The target is a winged helix-turn-helix domain-containing protein from Burkholderiaceae.

Target sequence: VLLARIDSLLRRAYSLNAETAVREFGPYRFDANLKQAYVGDQPVNLTMKEFELALLLFQNLDRPLSRAHIVDLIWKQAADIPSRTLDTHMSMLRAKLGLRPGSGYRLTPIYGYGYRPERDERQEEVKS

Starting nanobody, numbered sequentially along the chain: QVQLVESGGGSVQAGGSLRLSCAASGNTSSIVTMGWFRQAPGKEREGVAALNVIIETPYYADSVKGRFTVSLDNAKNTVYLQMNSLKPEDTALYYCAAAEPTRRRNPLAVSYYSYWGQGTQVTVSA

This is the structural model for those sequences.
């Protein structure tokens, strides 16, 4: 029992220090330990909420996410955030990460519901 | 395989302008950076300008800052180099280059790029 608890703590410590905390999605790379995003080879400065939101979106490609669900996951116990706060963050992420139609990835608003992060196939993949 | 085709080169008098184009085709979905290089006779190829094509961040050599502008037309997979206030020392063969993600840090370095065009001549007379 004690040895199993020690082993669990060591695995958590190892995981916190491992490069396996890096998440990659095409040209996008997210280092969860450093809270640093990269597009291609360029670091991109995201706020903490922007980083958390970006990672949530890339982990849910092609799945619709409701506004309430996104707000609950990202802003958790922050009561009464203005409804436009999510839309402002989505706009900032589009700009900072280059998420637009035809660029490989985009954030599609679903009126009255939320957002769907999408893999938007580029010309090369369509032609094959 | 990515193919790059430059166009827009030519002759102009000092103080004039030219716009170069670089059309990319083939397996372009993994390209994250496109760059412009130039090589004068007897000199090494040098970086002029580059663009991260995803977030559209430009990079410029000090010798061209304020005179040259790089831009992107995503719908056509085409990068442009607008060259204003041209000087005779800008005379060179201009090359387009493209790169997939690398761990290299300098988008104005030749070693950053894996794909190259054939070049287009720019000649600036006094």
């Amino acid at each position: 029992v004690l040895l199993a608890r020690i082993d669990s703590l060591l695995r958590r410590a190892y995981s916190l220090n491992a490069e396996t905390a890096v998440r990659e999605f095409g040209p996008y790379r997210f280092d969860a330990n450093l809270k640093q995003a990269y597009v291609g080879d360029q670091p991109v400065n995201l706020t903490m909420k922007e980083f958390e939101l970006a990672l949530l979106l890339f982990q849910n490609l092609d799945r619709p996410l409701s506004r309430a669900h996104i707000v609950d996951l990202i802003w958790k116990q922050a009561a009464d955030i203005p409804s436009r706060t999510l839309d402002t963050h989505m706009s900032m992420l589009r700009a900072k990460l280059g998420l637009r139609p035809g660029s490989g990835y985009r954030l599609t608003p679903i009126y009255g519901y939320g957002y769907r992060p999408e893999r938007d196939e580029r010309q090369e993949e369509v032609k094959s | 395989q990515v193919q790059l085709v430059e166009s827009g080169g030519g002759s102009v008098q000092a103080g004039g302008s030219l716009r170069l184009s670089c059309a990319a085709s083939g397996n372009t979905s993994s390209i994250v950076t496109m760059g412009w290089f130039r090589q004068a006779p007897g000199k090494e190829r040098e970086g002029v300008a580059a663009l991260n094509v995803i977030i559209e961040t430009p990079y410029y050599a000090d010798s061209v800052k304020g005179r040259f502008t790089v831009s992107l037309d995503n719908a056509k997979n085409t990068v442009y180099l607008q060259m204003n206030s041209l000087k005779p020392e800008d005379t060179a063969l201009y090359y387009c280059a493209a790169a997939e993600p690398t761990r290299r840090r300098n988008p104005l370095a030749v070693s950053y790029y894996s794909y190259w065009g054939q070049g287009t001549q720019v000649t600036v007379s006094a």

Nothing here comes from a binding experiment; the structures and outcomes are all predictions.

## Step 1: I54Y

The predicted effect of I54Y is that binding gets much weaker. In the starting design, our first reference, I54 of CDR2 rests against target P27 and V39 while its backbone hydrogen-bonds to target R100. The tyrosine variant cannot be placed reliably, so its contacts are unknown, but this nonpolar patch may prefer a compact aliphatic side chain.

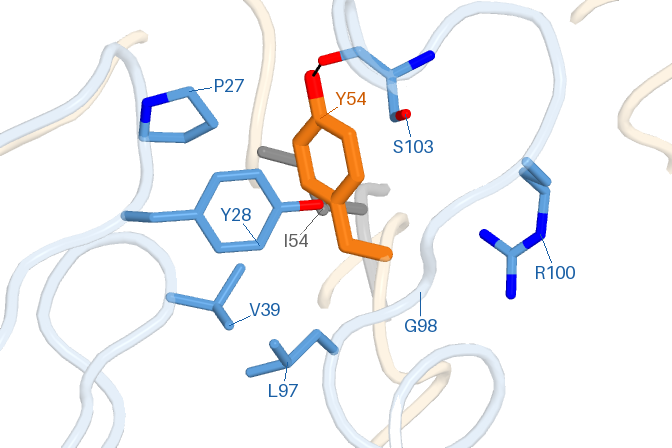
I54Y near target P27, V39 and R100, with the old side chain in gray, the new one in orange and target residues in blue. Here and below, any dashes link polar atoms that lie close in one sampled model; the description keeps to bonds found in a majority of the models.

## Step 2: I55W

Carrying I55W, the binder is predicted to bind far more weakly than the reference. I55, also in CDR2, sits against target V39, Q42 and L97. With tryptophan, no dependable binding arrangement emerges, plausibly because the indole is too large for the space between them.

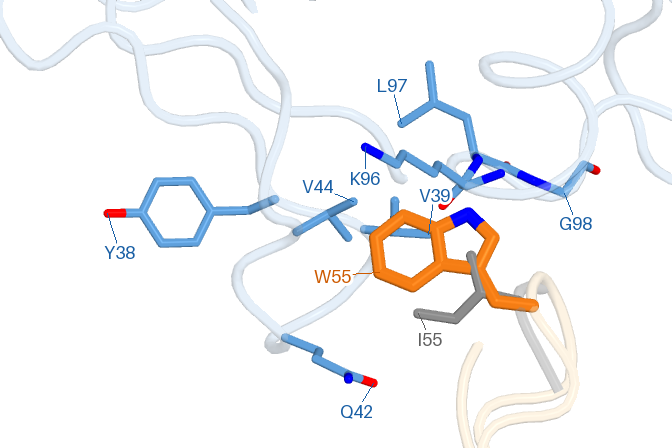
I55W laid onto the reference pose, near target V39, Q42 and L97.

## Step 3: N27Y

The CDR1 mutation N27Y leaves predicted binding about as it is. N27 has no consistent partner, and the tyrosine only grazes target V126. Elsewhere, binder V32 picks up a contact with target P27, and binder R105 with target P43, without evident benefit. The mutation is not kept.

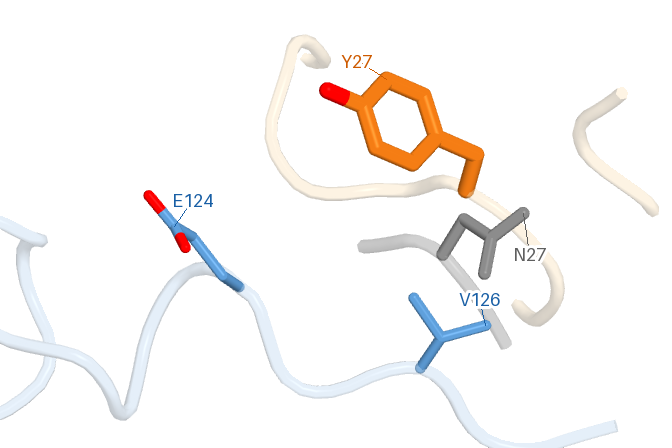
N27Y with target E124 and V126.

## Step 4: S29G/P101G

The expected effect of S29G/P101G is weaker binding. S29 in CDR1 lies against target E124 and hydrogen-bonds to it, while P101 in CDR3 just brushes target D41. The double mutant's placement is uncertain. Glycines could loosen both loops as well as removing the serine hydroxyl, but the two mutations cannot be judged separately.

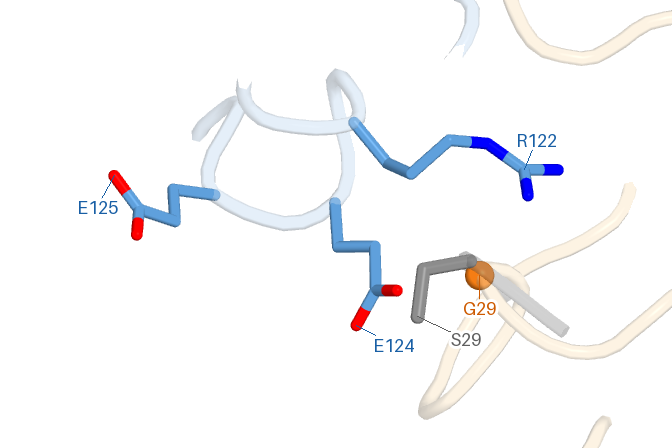
S29G with target R122, E124 and E125.

## Step 5: I55L

With I55L, the binder improves on the reference in predicted binding. Leucine keeps the contacts with target V39 and L97 and touches V44 in place of Q42. The two side chains have the same size, so shape is the likely explanation: leucine branches one carbon farther from the backbone, which may seat its methyl groups better in this hydrophobic patch. This design becomes the reference.

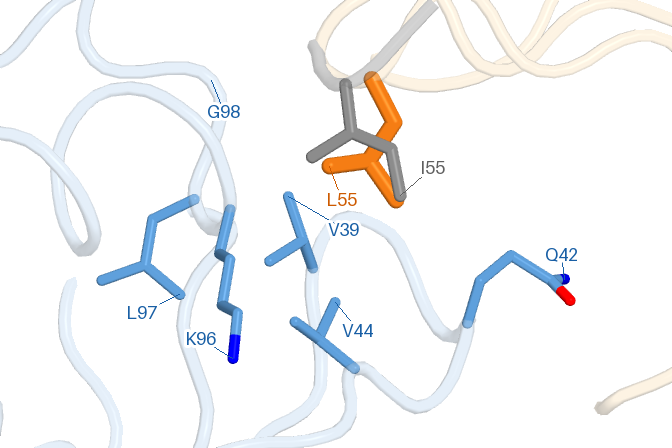
I55L among target V39, Q42, V44 and L97.

## Step 6: L55I/T102V

The double mutation L55I/T102V greatly weakens modelled binding. Isoleucine at binder position 55 still meets target V39 and L97 but gives up V44. In CDR3, T102 hydrogen-bonds to target D41 through both backbone and side chain, and valine retains only the backbone bond.

The loss looks larger than simply undoing step 5, which suggests that a nonpolar side chain beside the aspartate adds a cost of its own.

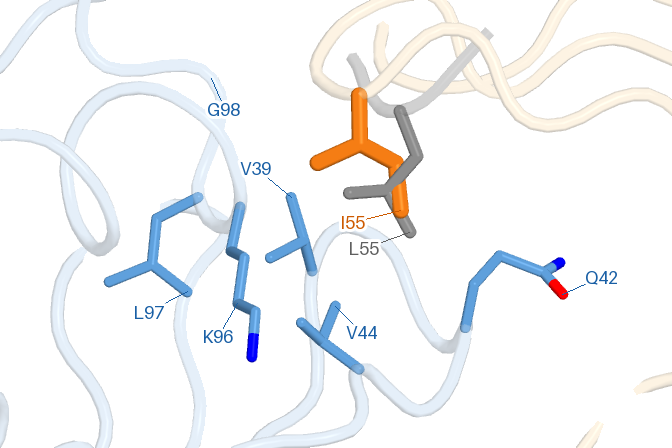
L55I among target V39, Q42, V44 and L97.

## Step 7: Y59Q/T102S

The predicted result of Y59Q/T102S is stronger binding. Y59 in CDR2 leans on target Q42 and hydrogen-bonds to it. Glutamine makes no lasting contact there, and binder N52 gains a hydrogen bond to Q42 instead. Binder S102 keeps the backbone bond to target D41 but lacks threonine's side-chain bond.

These contacts do not readily explain a gain. Perhaps the polar groups around Q42 settle more comfortably, or a small polar residue suits the spot beside D41, but neither mutation is tested alone. Both join L55 in the new reference.

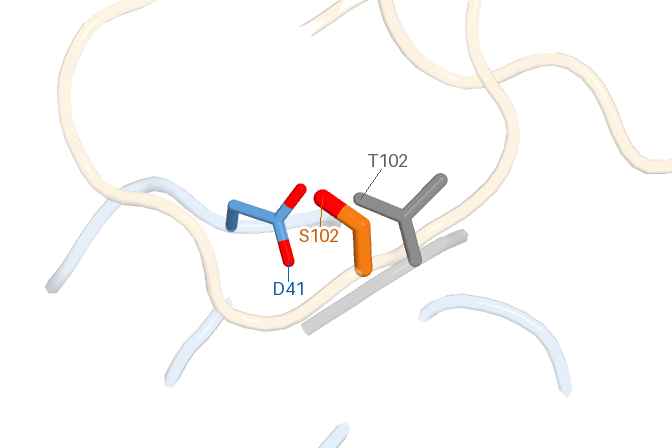
T102S beside target D41.

## Step 8: L55F/E56R

Carrying L55F/E56R, the binder is severely impaired in predicted binding relative to the reference. There, binder L55 nestles against target V39, Q42 and L97, and binder E56 forms a salt bridge with target R100. The variant yields no trustworthy pose. A phenyl ring may crowd the leucine site, and arginine would replace attraction to R100 with repulsion; either or both could be responsible.

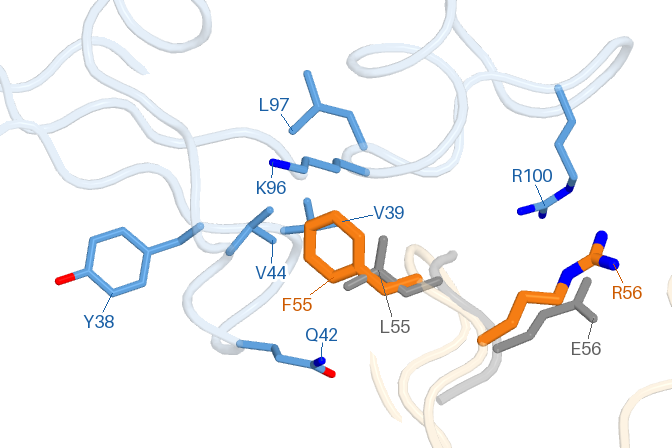
L55F/E56R laid onto the reference pose, near target V39, Q42, L97 and R100.

## Step 9: I54F

The CDR2 mutation I54F sharply weakens computed binding. Phenylalanine preserves the contacts with target P27 and V39 and the backbone bond to R100, and also reaches target S103. Binder L55 gains target V44, while binder N52 loses its hydrogen bond to target Q42.

Added contact evidently need not mean a better fit. Taken with I54Y, this suggests that a ring at position 54 disturbs how CDR2 sits.

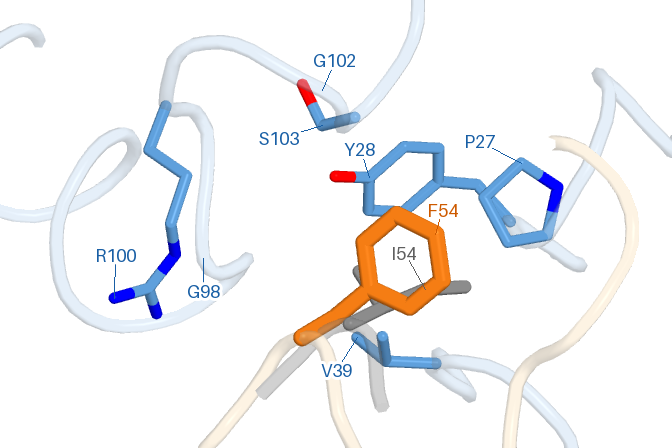
I54F near target P27, V39, R100 and S103.

## Step 10: S30T

The expected effect of S30T is that binding gets neither noticeably stronger nor weaker. Neither serine nor threonine engages the target consistently from this CDR1 position, so the extra methyl group probably has little to act on. The reference keeps S30.

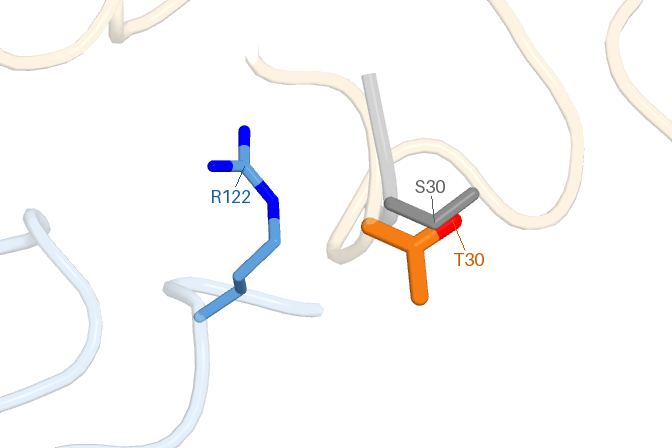
S30T with target R122.

## Step 11: S29G/I54Q

With S29G/I54Q, the binder falls far below the reference in predicted binding. Binder S29 now only skims target R122, whereas I54 still covers target P27 and V39 and bonds to R100 through its backbone. The variant cannot be positioned with confidence. A polar amide on that nonpolar patch is a reasonable suspect, but S29G also appears in the weakened design of step 4 and may share the blame.

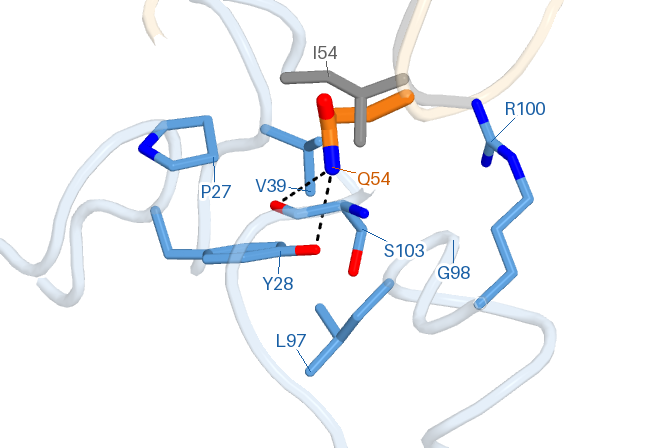
I54Q near target P27, V39 and R100.

## Step 12: I31P

The CDR1 mutation I31P weakens predicted binding. Neither residue holds a stable contact with the target, yet the binder shifts its position. Proline restricts the backbone and removes an amide hydrogen, so the effect is probably indirect, through the shape of the loop.

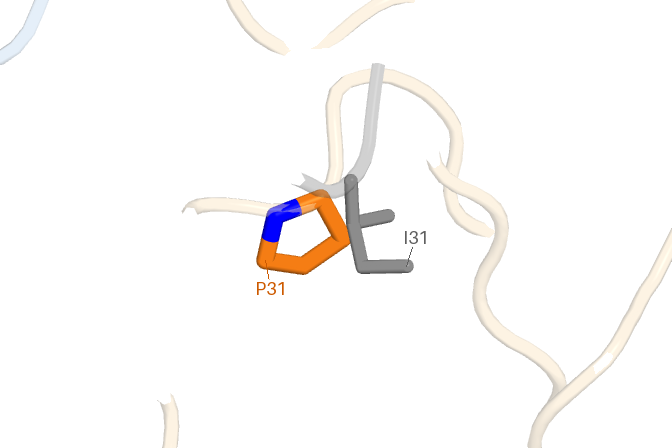
I31P, with no target residue close enough to be drawn.

## Step 13: S30L

The modelled result of S30L is essentially unchanged binding. Like the serine it replaces, leucine finds no regular partner on the target. A larger hydrophobic side chain presumably gains nothing without a surface to bury itself against, and the reference stays as it is.

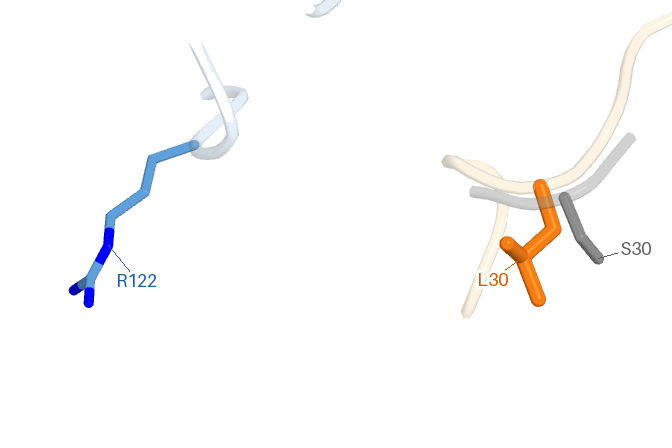
S30L with target R122.

## Step 14: S102Y/R103E

Carrying S102Y/R103E, the binder is expected to bind much more weakly than the reference. Both original CDR3 residues hydrogen-bond to target D41 through their backbones. R103 also forms a salt bridge with target E24 and lies along target R29, despite their like charges.

Afterwards, Y102 only brushes target G26 and D41, and E103 has no consistent contact. The binder shifts: its V32 leaves target G40, its N52 loses the bond to target Q42, and its T57 comes to rest against Q42. Added bulk and a negative charge near E24 and D41 are both plausible causes.

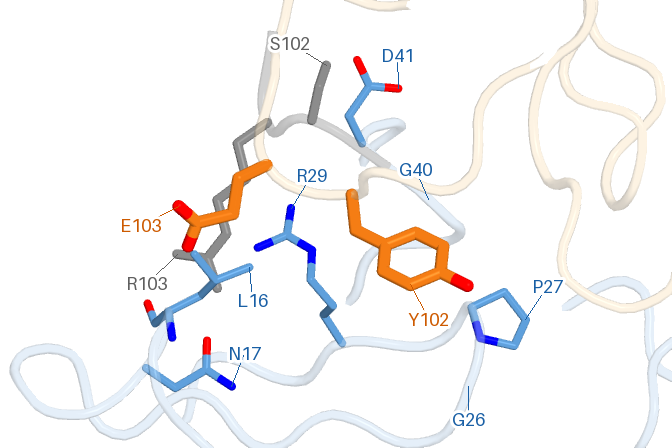
S102Y/R103E near target G26, R29, G40 and D41.

## Step 15: L55V

The CDR2 mutation L55V weakens modelled binding. Valine still touches target V39 and L97 but no longer reaches Q42. It is shorter than leucine and, like isoleucine, branches close to the backbone, so it probably fills the site less well.

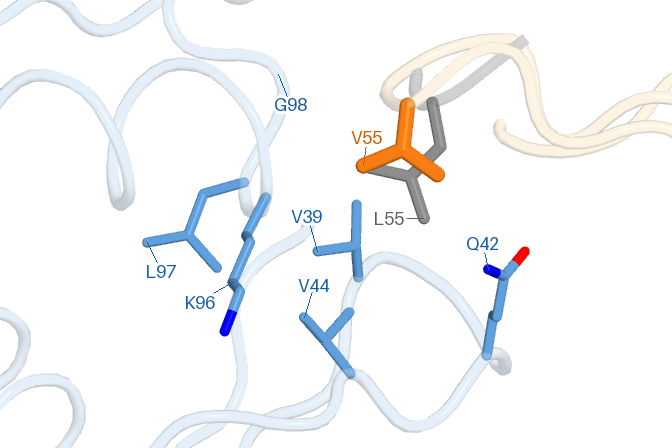
L55V among target V39, Q42, V44 and L97.

## Step 16: T57V

The predicted effect of T57V is that binding gets much weaker. T57 in CDR2 hydrogen-bonds to target Q42, whereas valine merely rests against it. Because the swap exchanges a hydroxyl for a methyl with little change in shape, it points to that hydrogen bond as important.

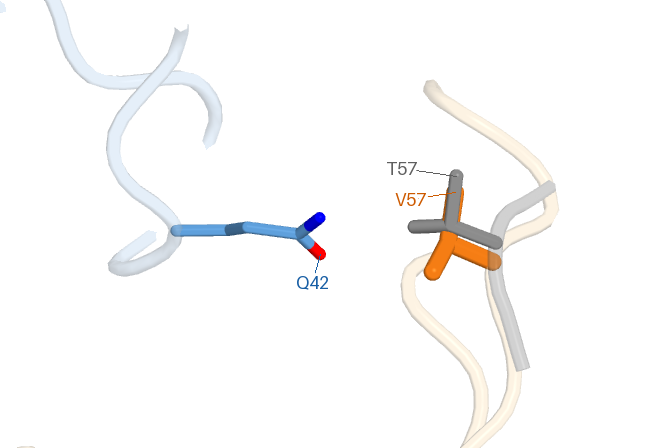
T57V beside target Q42.

## The resulting design and what the target prefers

The best design is the reference from step 7, carrying I55L/Y59Q/T102S. It is predicted to bind far better than the starting nanobody, with moderate confidence in the modelled interface.

Final sequence: QVQLVESGGGSVQAGGSLRLSCAASGNTSSIVTMGWFRQAPGKEREGVAALNVILETPQYADSVKGRFTVSLDNAKNTVYLQMNSLKPEDTALYYCAAAEPSRRRNPLAVSYYSYWGQGTQVTVSA

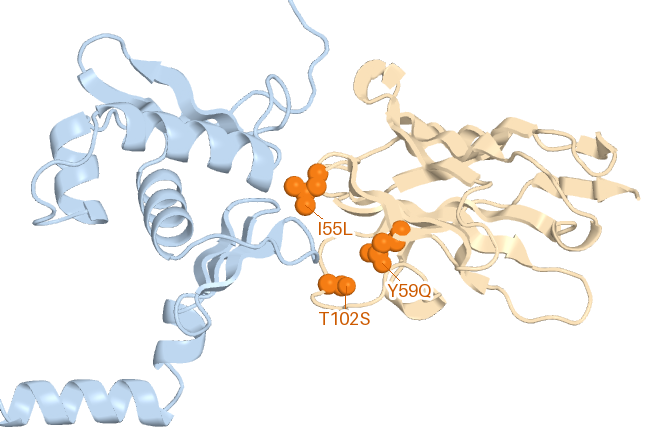
The final complex, with the target in pale blue, the binder in pale orange and the side chains that differ from the start as orange spheres.

The predictions favor a closely fitted aliphatic pair in CDR2: isoleucine at 54 against target P27 and V39, and leucine at 55 against target V39, Q42 and L97. Binder V32 adds contact with target P27 and G40.

Around this center they favor matched polar groups. Binder T57 and N52 hydrogen-bond to target Q42, N52 also bonds to the backbone of target V39, and acidic E56 pairs with target R100. In CDR3, a small polar residue at 102, arginine at 103 and Y112 all hold target D41, with the arginine also pairing with target E24.

The predictions argue against aromatic rings at binder positions 54 and 55, valine or isoleucine at 55, losing the hydroxyl at 57 and proline at 31. Charge reversal at 56 or 103, glutamine at 54, valine or tyrosine at 102 and glycine at 29 or 101 also look unfavorable, though each appears only in double mutants. Positions 27 and 30 tolerate the mutations tried, with no predicted gain.